Mutating an antibody Fv against a Bacteroidota cytochrome c domain-containing protein

A threonine on a target loop, flanked by glycine and histidine, lay at the heart of the site, where both antibody chains met it. The target was a cytochrome c domain-containing protein from Bacteroidota. All structures and mutation effects described here were predicted by computation, and none was measured.

Target: MKIRISIVILGFIMMSSCDYHVIQQEVLPPIEQDVSFSTDVVPIFSAQECTNCHDGTNPATSLNLLPEAAYNSIIGSGYADTTDAAGSVIYYYPLPTGTHFKRYTSQQAQFVFTWIEQGALDN

Starting Fv: VH: EVQLVQSGAEVKKPGESLKISCKASGYSFTDFAIGWVRQMPGKGLEWMGIINPEEGLTRYSPSFQGQVTISADKSISTAYLQWSSLKASDTAMYYCARGGEIGAGFAYWGQGTLVTVSS VL: DIQMTQSPSSLSASVGDRVTITCQASQDIFFLLNWYQQKPGKAPKLLIYDADNLETGVPSRFSGSGSGTDFTLTISSLQPEDIATYYCQQERGNKPWTFGQGTKVEIK

Backbone model:
């Protein structure tokens, strides 16, 4: 109890500067292994709650990101362009610096990008 | 209720520094990015850049890269736009804006901060 | 960079008229186009996102259409409160986002 009180007080003092929360961009190391759609990419869509709306029942979108539908829906929509991973809708629309409310983390975005660069395989 | 409340109007001279603020309320601050938009007198809208406060990621329009700094303080749910040395051409209205809960686009806007830079 | 060109720059119409505003992108932006309304002295207001989706609380007389490079905002029956400047804005990719130059709508 005494140690926790001391840590909180010190932490609070250290947070007094207006500029100590300066935001820095992270540089993630390249993903060098093969990225699996089924095990590396598909779980992102449920983890970030994309499937709450992209479930095949929402009339505002034809994109279905449920595990059994996601590959065919992404490819069929033209949202993965293997000649331009950065310009692929499935990559950039939910980027952390976008306006869409369900977004990837930077690491998740990197997995999606790399999957597309590796050929957008149904793997 | 989502609100973005910006700091008050500023009258400055060329060469002075300035930091204007956008205080967010009514939602979890780190769940959404905050963009900045310039409107010069009698002119249209210009996207300046955007910050994701969760990861501290920024992205700038090339026209503003190196000209301004976008930052955020998570502890007080506030985004900032900052100049180290103002120019007369920085005279404009500046808006902060956030995306909506359903789709895309800037659904929520601050009231604007008028910055006047004159000799 | 992707340039957005609006037409016309300004227009004058009567209450009840159908008004159309066009927006042309210099590159394919797919469906990634938003429309904003700005009344004098006010912040912009989102009307349409992703080409054709009506933002919550926007009157149904507003609609959007188009894809690729050519987009249209339609006001089916102009009302006095629709006096404003209208902007399109593209959100394609990691590229810089850009607005059209605006279209000023007035009542005759």
């Amino acid at each position: 109890m005494k140690i926790r009180i001391s840590i909180v007080i010190l932490g609070f003092i250290m947070m007094s500067s207006c500029d100590y929360h300066v935001i820095q961009q992270e540089v993630l190391p390249p993903i060098e292994q093969d990225v699996s759609f089924s095990t590396d990419v598909v779980p992102i869509f449920s983890a970030q709650e994309c499937t709450n709306c992209h479930d095949g029942t929402n009339p505002a979108t034809s994109l279905n990101l449920l595990p059994e539908a996601a590959y065919n829906s992404i490819i069929g929509s033209g949202y993965a362009d293997t000649t331009d991973a950065a310009g692929s809708v499935i990559y950039y629309y939910p980027l952390p610096t976008g306006t869409h409310f369900k977004r990837y983390t930077s690491q998740q975005a990197q997995f999606v990008f790399t999957w597309i660069e590796q050929g957008a395989l149904d793997n | 209720e989502v609100q973005l409340v910006q700091s008050g109007a500023e009258v400055k001279k060329p060469g002075e520094s300035l930091k204007i603020s956008c205080k967010a309320s009514g939602y979890s601050f780190t769940d959404f990015a905050i963009g900045w938009v310039r409107q010069m007198p009698g002119k249209g809208l210009e996207w300046m850049g955007i910050i994701n406060p969760e990861e501290g990621l920024t992205r700038y329009s090339p026209s503003f890269q190196g000209q301004v700094t976008i930052s955020a303080d998570k502890s007080i749910s506030t985004a900032y736009l900052q100049w180290s040395s103002l120019k007369a051409s920085d005279t404009a209205m500046y808006y902060c804006a956030r995306g909506g809960e359903i789709g895309a686009g800037f659904a929520y806007w601050g009231q604007g901060t008028l910055v006047t830079v004159s000799s | 960079d992707i340039q957005m060109t609006q037409s016309p720059s300004s227009l004058s119409a009567s209450v009840g008229d159908r008004v159309t505003i066009t927006c042309q992108a210099s590159q394919d932006i797919f469906f990634l186009l938003n429309w904003y309304q700005q009344k004098p002295g006010k912040a912009p207001k989102l009307l349409i996102y992703d080409a054709d989706n009506l933002e919550t609380g926007v009157p149904s007389r507003f609609s959007g259409s188009g894809s690729g490079t050519d987009f249209t905002l339609t006001i089916s029956s102009l009302q006095p409160e629709d006096i404003a400047t209208y902007y399109c804005q593209q959100e394609r990719g990691n590229k810089p986002w850009t607005f059209g130059q605006g279209t000023k709508v007035e009542i005759k």

Binder residues carry H: or L: for the heavy or light chain, and target residues have no prefix. Numbering is sequential along each chain.

That threonine, Thr99, was hydrogen bonded to L:Glu91 and the H:Gly105 backbone, and enclosed by H:Phe106 and L:Trp97. The heavy chain followed the loop from Pro96 to Arg103, while the light chain covered Tyr79, Asp84 and the helical residues Val89, Tyr92 and Tyr93. The starting Fv served as the first lead.

It seemed that H:Asn52Phe/H:Gly103Leu, placed in the current lead, was highly unfavorable to predicted binding. In CDR-H2, H:Asn52 had rested on Pro96 and hydrogen bonded to its backbone, while the backbone of H:Gly103 in CDR-H3 had bonded to His100. The variant could not be placed reliably. Both replacements added bulk beside the target loop, and either may have crowded it.

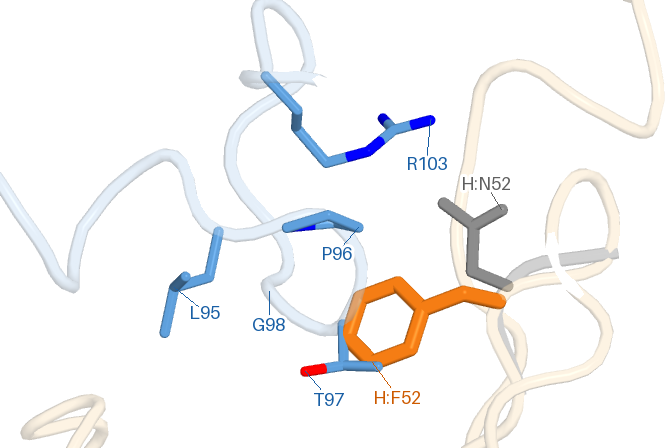
H:Asn52Phe laid onto the earlier pose near Pro96, Thr97 and Arg103, with the old side chain gray, the new one orange and target residues blue. The close-ups each come from a single predicted structure, whose polar contacts are dashed; the text follows the consensus of the predictions, so the two can differ.

H:Pro53Val/H:Leu57Ile was expected to leave the complex about as stable as before. Both positions lay in CDR-H2, and H:53 had no persistent target contact with either side chain. H:Leu57 had leaned on Gln25 and Pro96, whereas isoleucine only grazed the surface, suggesting that this packing contributed little. The current lead was kept.

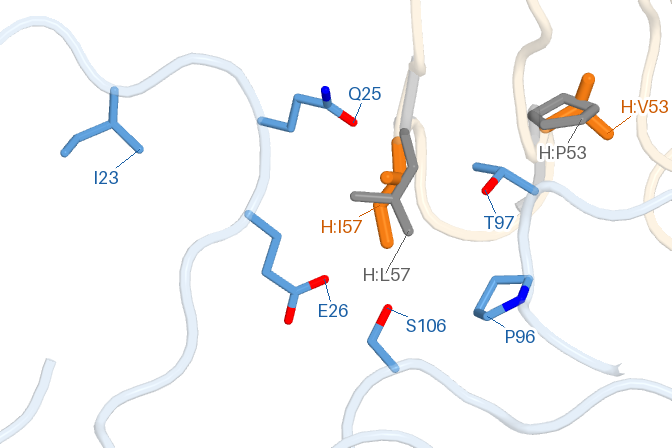
H:Leu57Ile and H:Pro53Val, shown with Gln25, Glu26, Pro96, Thr97 and Ser106.

With H:Phe32Tyr/H:Leu57Val, the modelled hold on the target was essentially unchanged. Tyrosine in CDR-H1 lay against Phe101 as phenylalanine had. The pose shifted, H:Val57 met Thr97 instead of Gln25 and Pro96, and L:Phe31 picked up Tyr93. The rearrangement offered no net advantage and was not adopted.

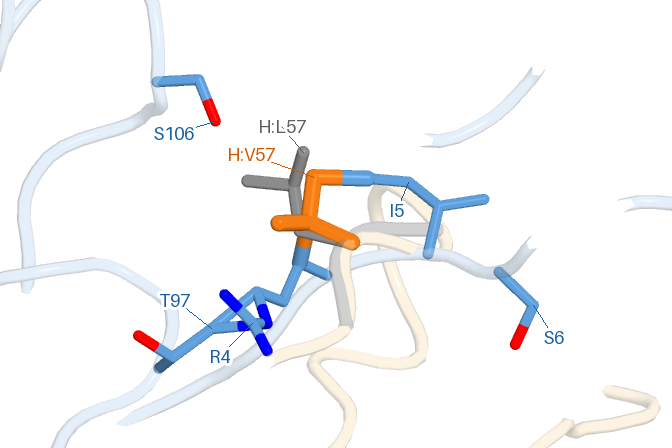
H:Leu57Val near Thr97 and Ser106, with the old binder laid onto the new pose.

H:Thr58Val was predicted to be neutral for binding. This CDR-H2 threonine had hydrogen bonded to Gln25 through both backbone and side chain. Valine, similar in shape but lacking the hydroxyl, made no lasting contact. Peripheral hydrogen bonds often gain little over bonds to water, which may explain the indifference. The current lead stayed.

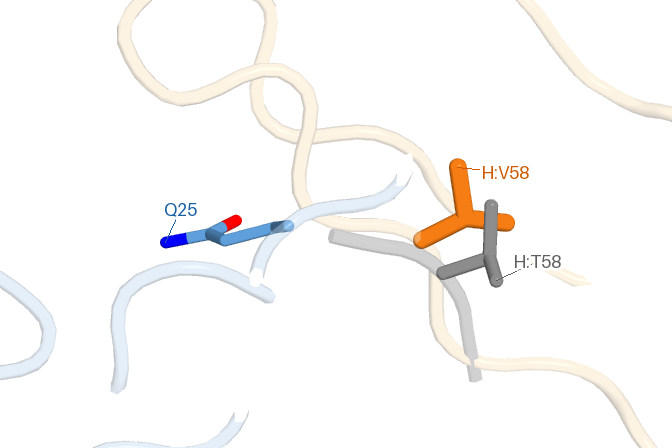
H:Thr58Val beside Gln25.

Binding was modelled for L:Phe31Ser/L:Glu91Asp, which hurt it severely. L:Phe31 in CDR-L1 had covered Tyr79 and Val89, and L:Glu91 in CDR-L3 had hydrogen bonded to Thr99. No dependable pose emerged. Serine removed a broad hydrophobic face and aspartate shortened the reach of the carboxylate, so either could have been responsible.

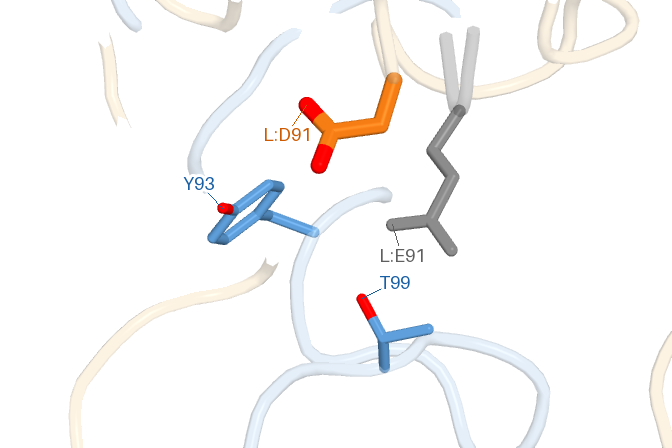
L:Glu91Asp with Tyr93 and Thr99.

With H:Gly100Leu/L:Phe31Ile in place, the binder was predicted to fall far short of the current lead. H:Gly100 in CDR-H3 had only brushed Thr99 and Phe101, while L:Phe31 had supplied the packing on Tyr79 and Val89. The pose was again too uncertain to read. Leucine may have distorted CDR-H3, or isoleucine may have been a poor substitute for a flat ring.

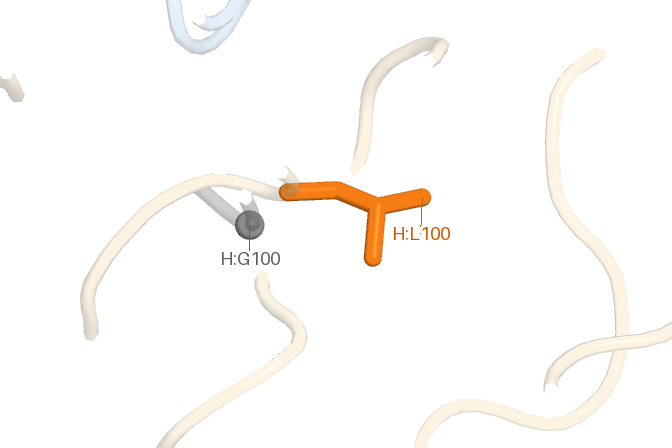
H:Gly100Leu, with no target residue close enough to be drawn.

It seemed that H:Phe32Arg/H:Glu101Asn, added to the current lead, favored predicted binding. H:Arg32 preserved the packing on Phe101, as arginine's long chain and flat guanidinium can against a ring. Position H:101 in CDR-H3 remained at the fringe of Phe101. Nearby, H:Ile102 settled against that ring and H:Gly103 formed a backbone hydrogen bond with the same residue, while L:Phe30 reached Val89. A bond from H:Arg59 to Thr97 and the packing of L:Asp50 on Tyr93 were lost. The pair may have reseated CDR-H3, though neither mutation could be credited alone. This variant became the current lead.

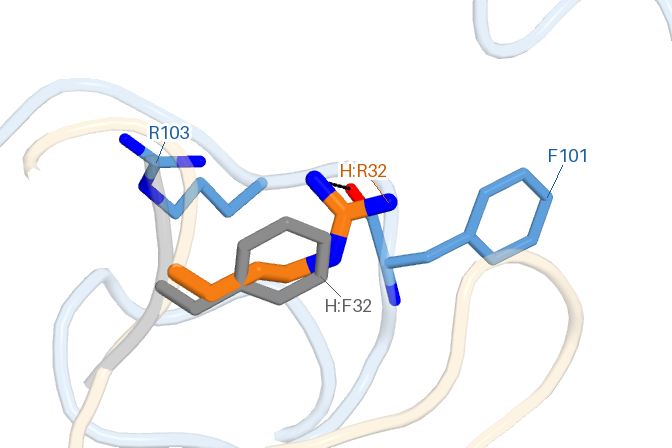
H:Phe32Arg with Phe101 and Arg103.

L:Phe30His was expected to strengthen the complex. Phenylalanine at this CDR-L1 position had packed only on Val89. Histidine kept that contact and both packed against and hydrogen bonded to Tyr92. A ring bearing polar nitrogens plausibly suited a patch offering both hydrocarbon and a tyrosine hydroxyl. H:Arg59 also regained its bond to Thr97, and H:Gly100 made a backbone bond with Thr99. The mutation was carried forward.

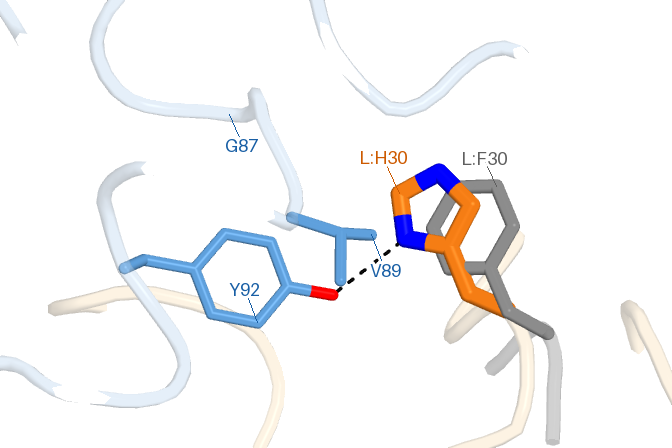
L:Phe30His with Gly87, Val89 and Tyr92.

With H:Leu57Met/L:Phe31Leu, the computed hold on the target loosened sharply. L:Phe31 had by now spanned Tyr79, Val89 and Tyr93, but leucine scarcely reached Tyr79. Methionine traded Glu26 and Pro96 for Thr97, from which H:Arg59 disengaged, and a new salt bridge between H:Glu54 and Arg103 did not compensate. Earlier tolerance at H:57 made the missing ring the likelier cause, although methionine may have displaced H:Arg59.

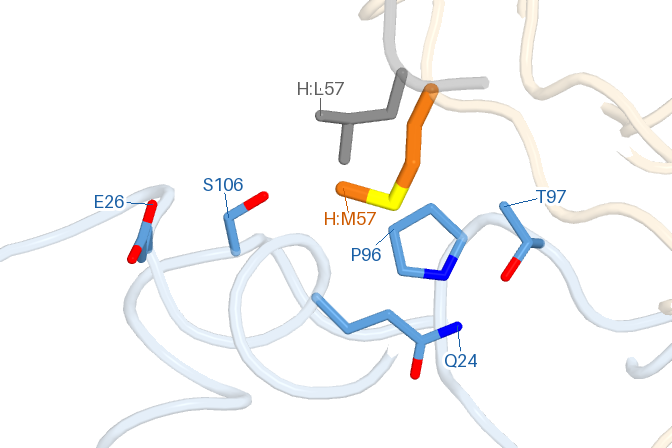
H:Leu57Met with Glu26, Pro96, Thr97 and Ser106.

H:Ala104Val/L:Phe31Val was predicted to be strongly unfavorable for binding. H:Ala104 in CDR-H3 had sat against Tyr93. Valine there also touched His100, but the bond from H:Gly103 to His100 disappeared. L:Val31 retained none of the phenylalanine's steady contacts, and L:His30 stopped packing on Val89 and Tyr92. Crowding at one position and a gap at the other may both have contributed.

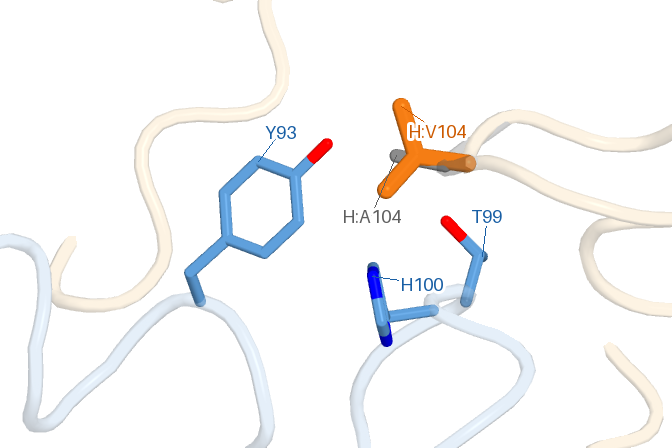
H:Ala104Val with Tyr93, Thr99 and His100.

Binding was computed for H:Gly103Ala, which hurt it. Glycine's backbone hydrogen bond to His100 gave way to glancing contacts with Tyr93, Thr99, His100 and Phe101. Since a single methyl group was enough, this position probably needed glycine's close approach or backbone freedom, consistent with the earlier leucine variant. Glycine was retained.

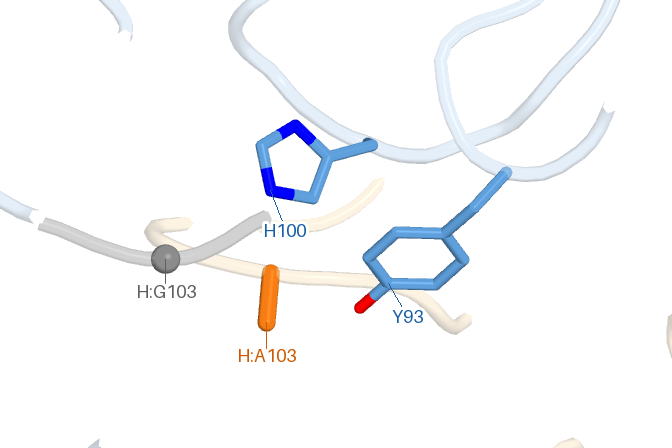
H:Gly103Ala with Tyr93 and His100.

With H:Asn52Asp/H:Ala104Tyr in place, the binder appeared in the prediction to underperform the current lead by a wide margin. Aspartate stayed on Pro96 and exchanged the hydrogen bond to its backbone for a salt bridge with Arg103. Tyrosine spread from Tyr93 onto Thr99 and His100, while Thr99 lost its backbone bond with H:Gly100 and its packing with L:Glu91. The large ring may have pried the central loop away, though the pairing left this unproven.

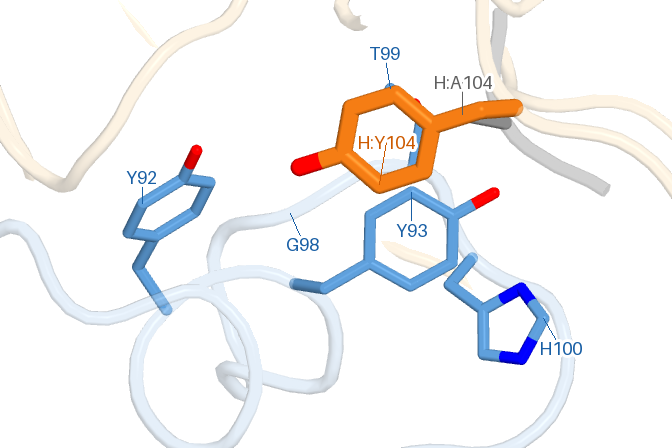
H:Ala104Tyr with Tyr92, Tyr93, Thr99 and His100.

It seemed that H:Gly99Ala/L:Asn53Phe, introduced into the current lead, was very unfavorable to modelled binding. Both turned faint contacts into packing, alanine in CDR-H3 against Thr99 and phenylalanine in CDR-L2 against Ala60. However, the backbone bonds from H:Gly100 to Thr99 and H:Gly103 to His100 were lost. The methyl may have disturbed the close fit of CDR-H3, but an effect of the phenylalanine could not be excluded.

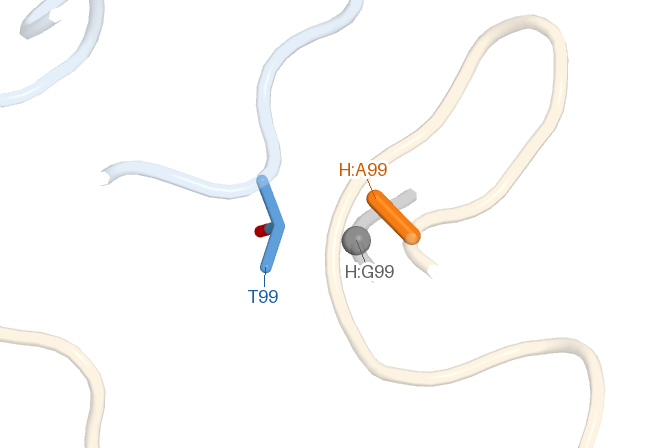
H:Gly99Ala beside Thr99.

L:Phe31Trp/L:Gly93Pro was expected to weaken the complex greatly. Tryptophan kept Tyr79 and Val89 but missed Tyr93. Proline in CDR-L3 packed on Tyr92, which glycine had only skimmed. These modest contact changes did not account for so large a drop, and an ill-fitting indole or a constrained CDR-L3 backbone remained possible causes.

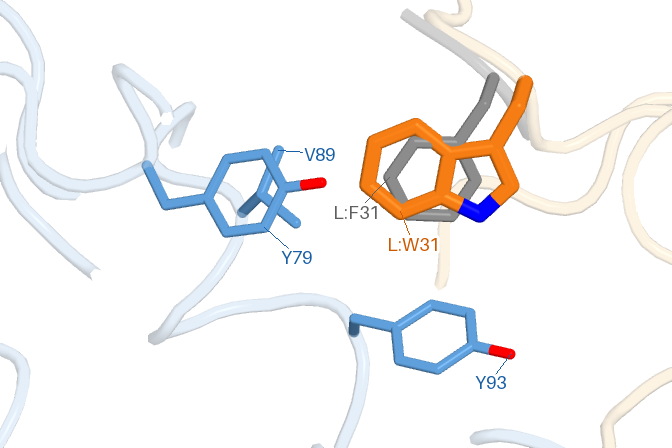
L:Phe31Trp with Tyr79, Val89 and Tyr93.

With H:Ile102Gln/L:Asn53Gln, the predicted hold on the target stayed about the same. Glutamine in CDR-H3 gave up most of isoleucine's packing on Phe101, and either amide at L:53 barely reached Ala60. Neither side chain therefore looked essential, and the current lead was retained.

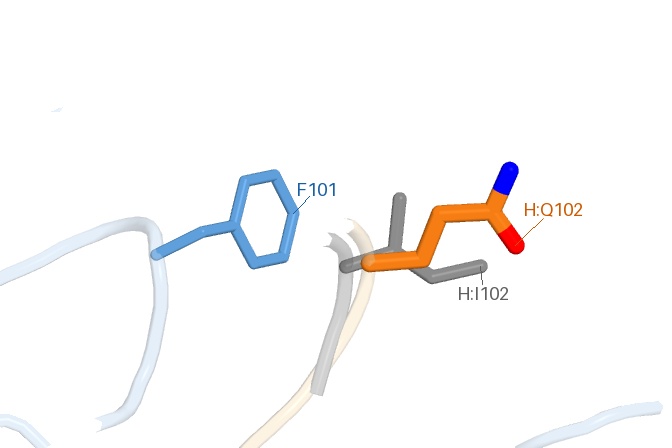
H:Ile102Gln beside Phe101.

H:Asn52Asp/L:Leu32Val was predicted to be favorable for binding. Aspartate again kept the Pro96 packing and replaced the hydrogen bond to that backbone with a salt bridge to Arg103. Valine in CDR-L1 touched Tyr92 and Tyr93, as leucine had. The charge pair was an appealing explanation, although a better fit of the smaller valine could also have mattered. The result pointed to H:Ala104Tyr as the liability in the earlier aspartate variant. Both mutations were kept.

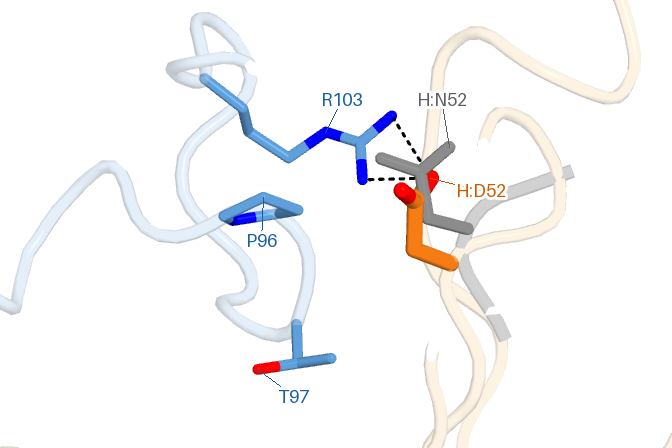
H:Asn52Asp with Pro96, Thr97 and Arg103.

This last variant was the best overall, combining H:Phe32Arg/H:Asn52Asp/H:Glu101Asn/L:Phe30His/L:Leu32Val. It was predicted to bind far better than the starting Fv, with a confidently modelled interface.

Final Fv: VH: EVQLVQSGAEVKKPGESLKISCKASGYSFTDRAIGWVRQMPGKGLEWMGIIDPEEGLTRYSPSFQGQVTISADKSISTAYLQWSSLKASDTAMYYCARGGNIGAGFAYWGQGTLVTVSS VL: DIQMTQSPSSLSASVGDRVTITCQASQDIHFVLNWYQQKPGKAPKLLIYDADNLETGVPSRFSGSGSGTDFTLTISSLQPEDIATYYCQQERGNKPWTFGQGTKVEIK

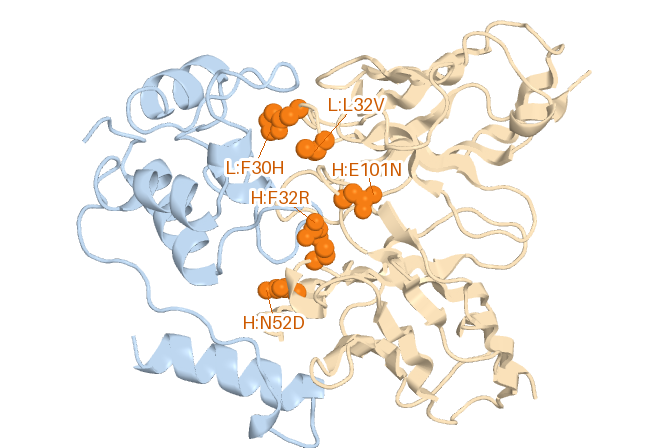
The final complex, with the target pale blue, the binder pale orange and side chains that differ from the start as orange spheres.

Overall, the predictions favored a compact CDR-H3 that could lay its backbone against Thr99 through Phe101. Glycine at H:103 had the most direct support, and enlarging H:Gly99, H:Gly100 or H:Ala104 always accompanied large predicted losses, albeit in paired mutations. The favored designs kept L:Glu91, H:Phe106 and L:Trp97 around Thr99, H:Arg59 at Thr97 and L:Arg92 paired with Asp84, though none of these was tested alone.

On the patch formed by Tyr79, Val89, Tyr92 and Tyr93, the predictions favored a polar ring, histidine, at L:30, phenylalanine at L:31 and a modest aliphatic residue at L:32. Every variant replacing L:Phe31 fared much worse, although each carried a second mutation. On the heavy chain, the preferred combination placed aspartate at H:52 opposite Arg103, arginine at H:32 against Phe101 and asparagine at H:101. Positions H:53, H:57, H:58 and H:102 tolerated some substitution without gain. The changes to avoid were removing the L:31 phenyl ring and adding bulk to CDR-H3 at the expense of backbone hydrogen bonds, even when that bulk made new contacts.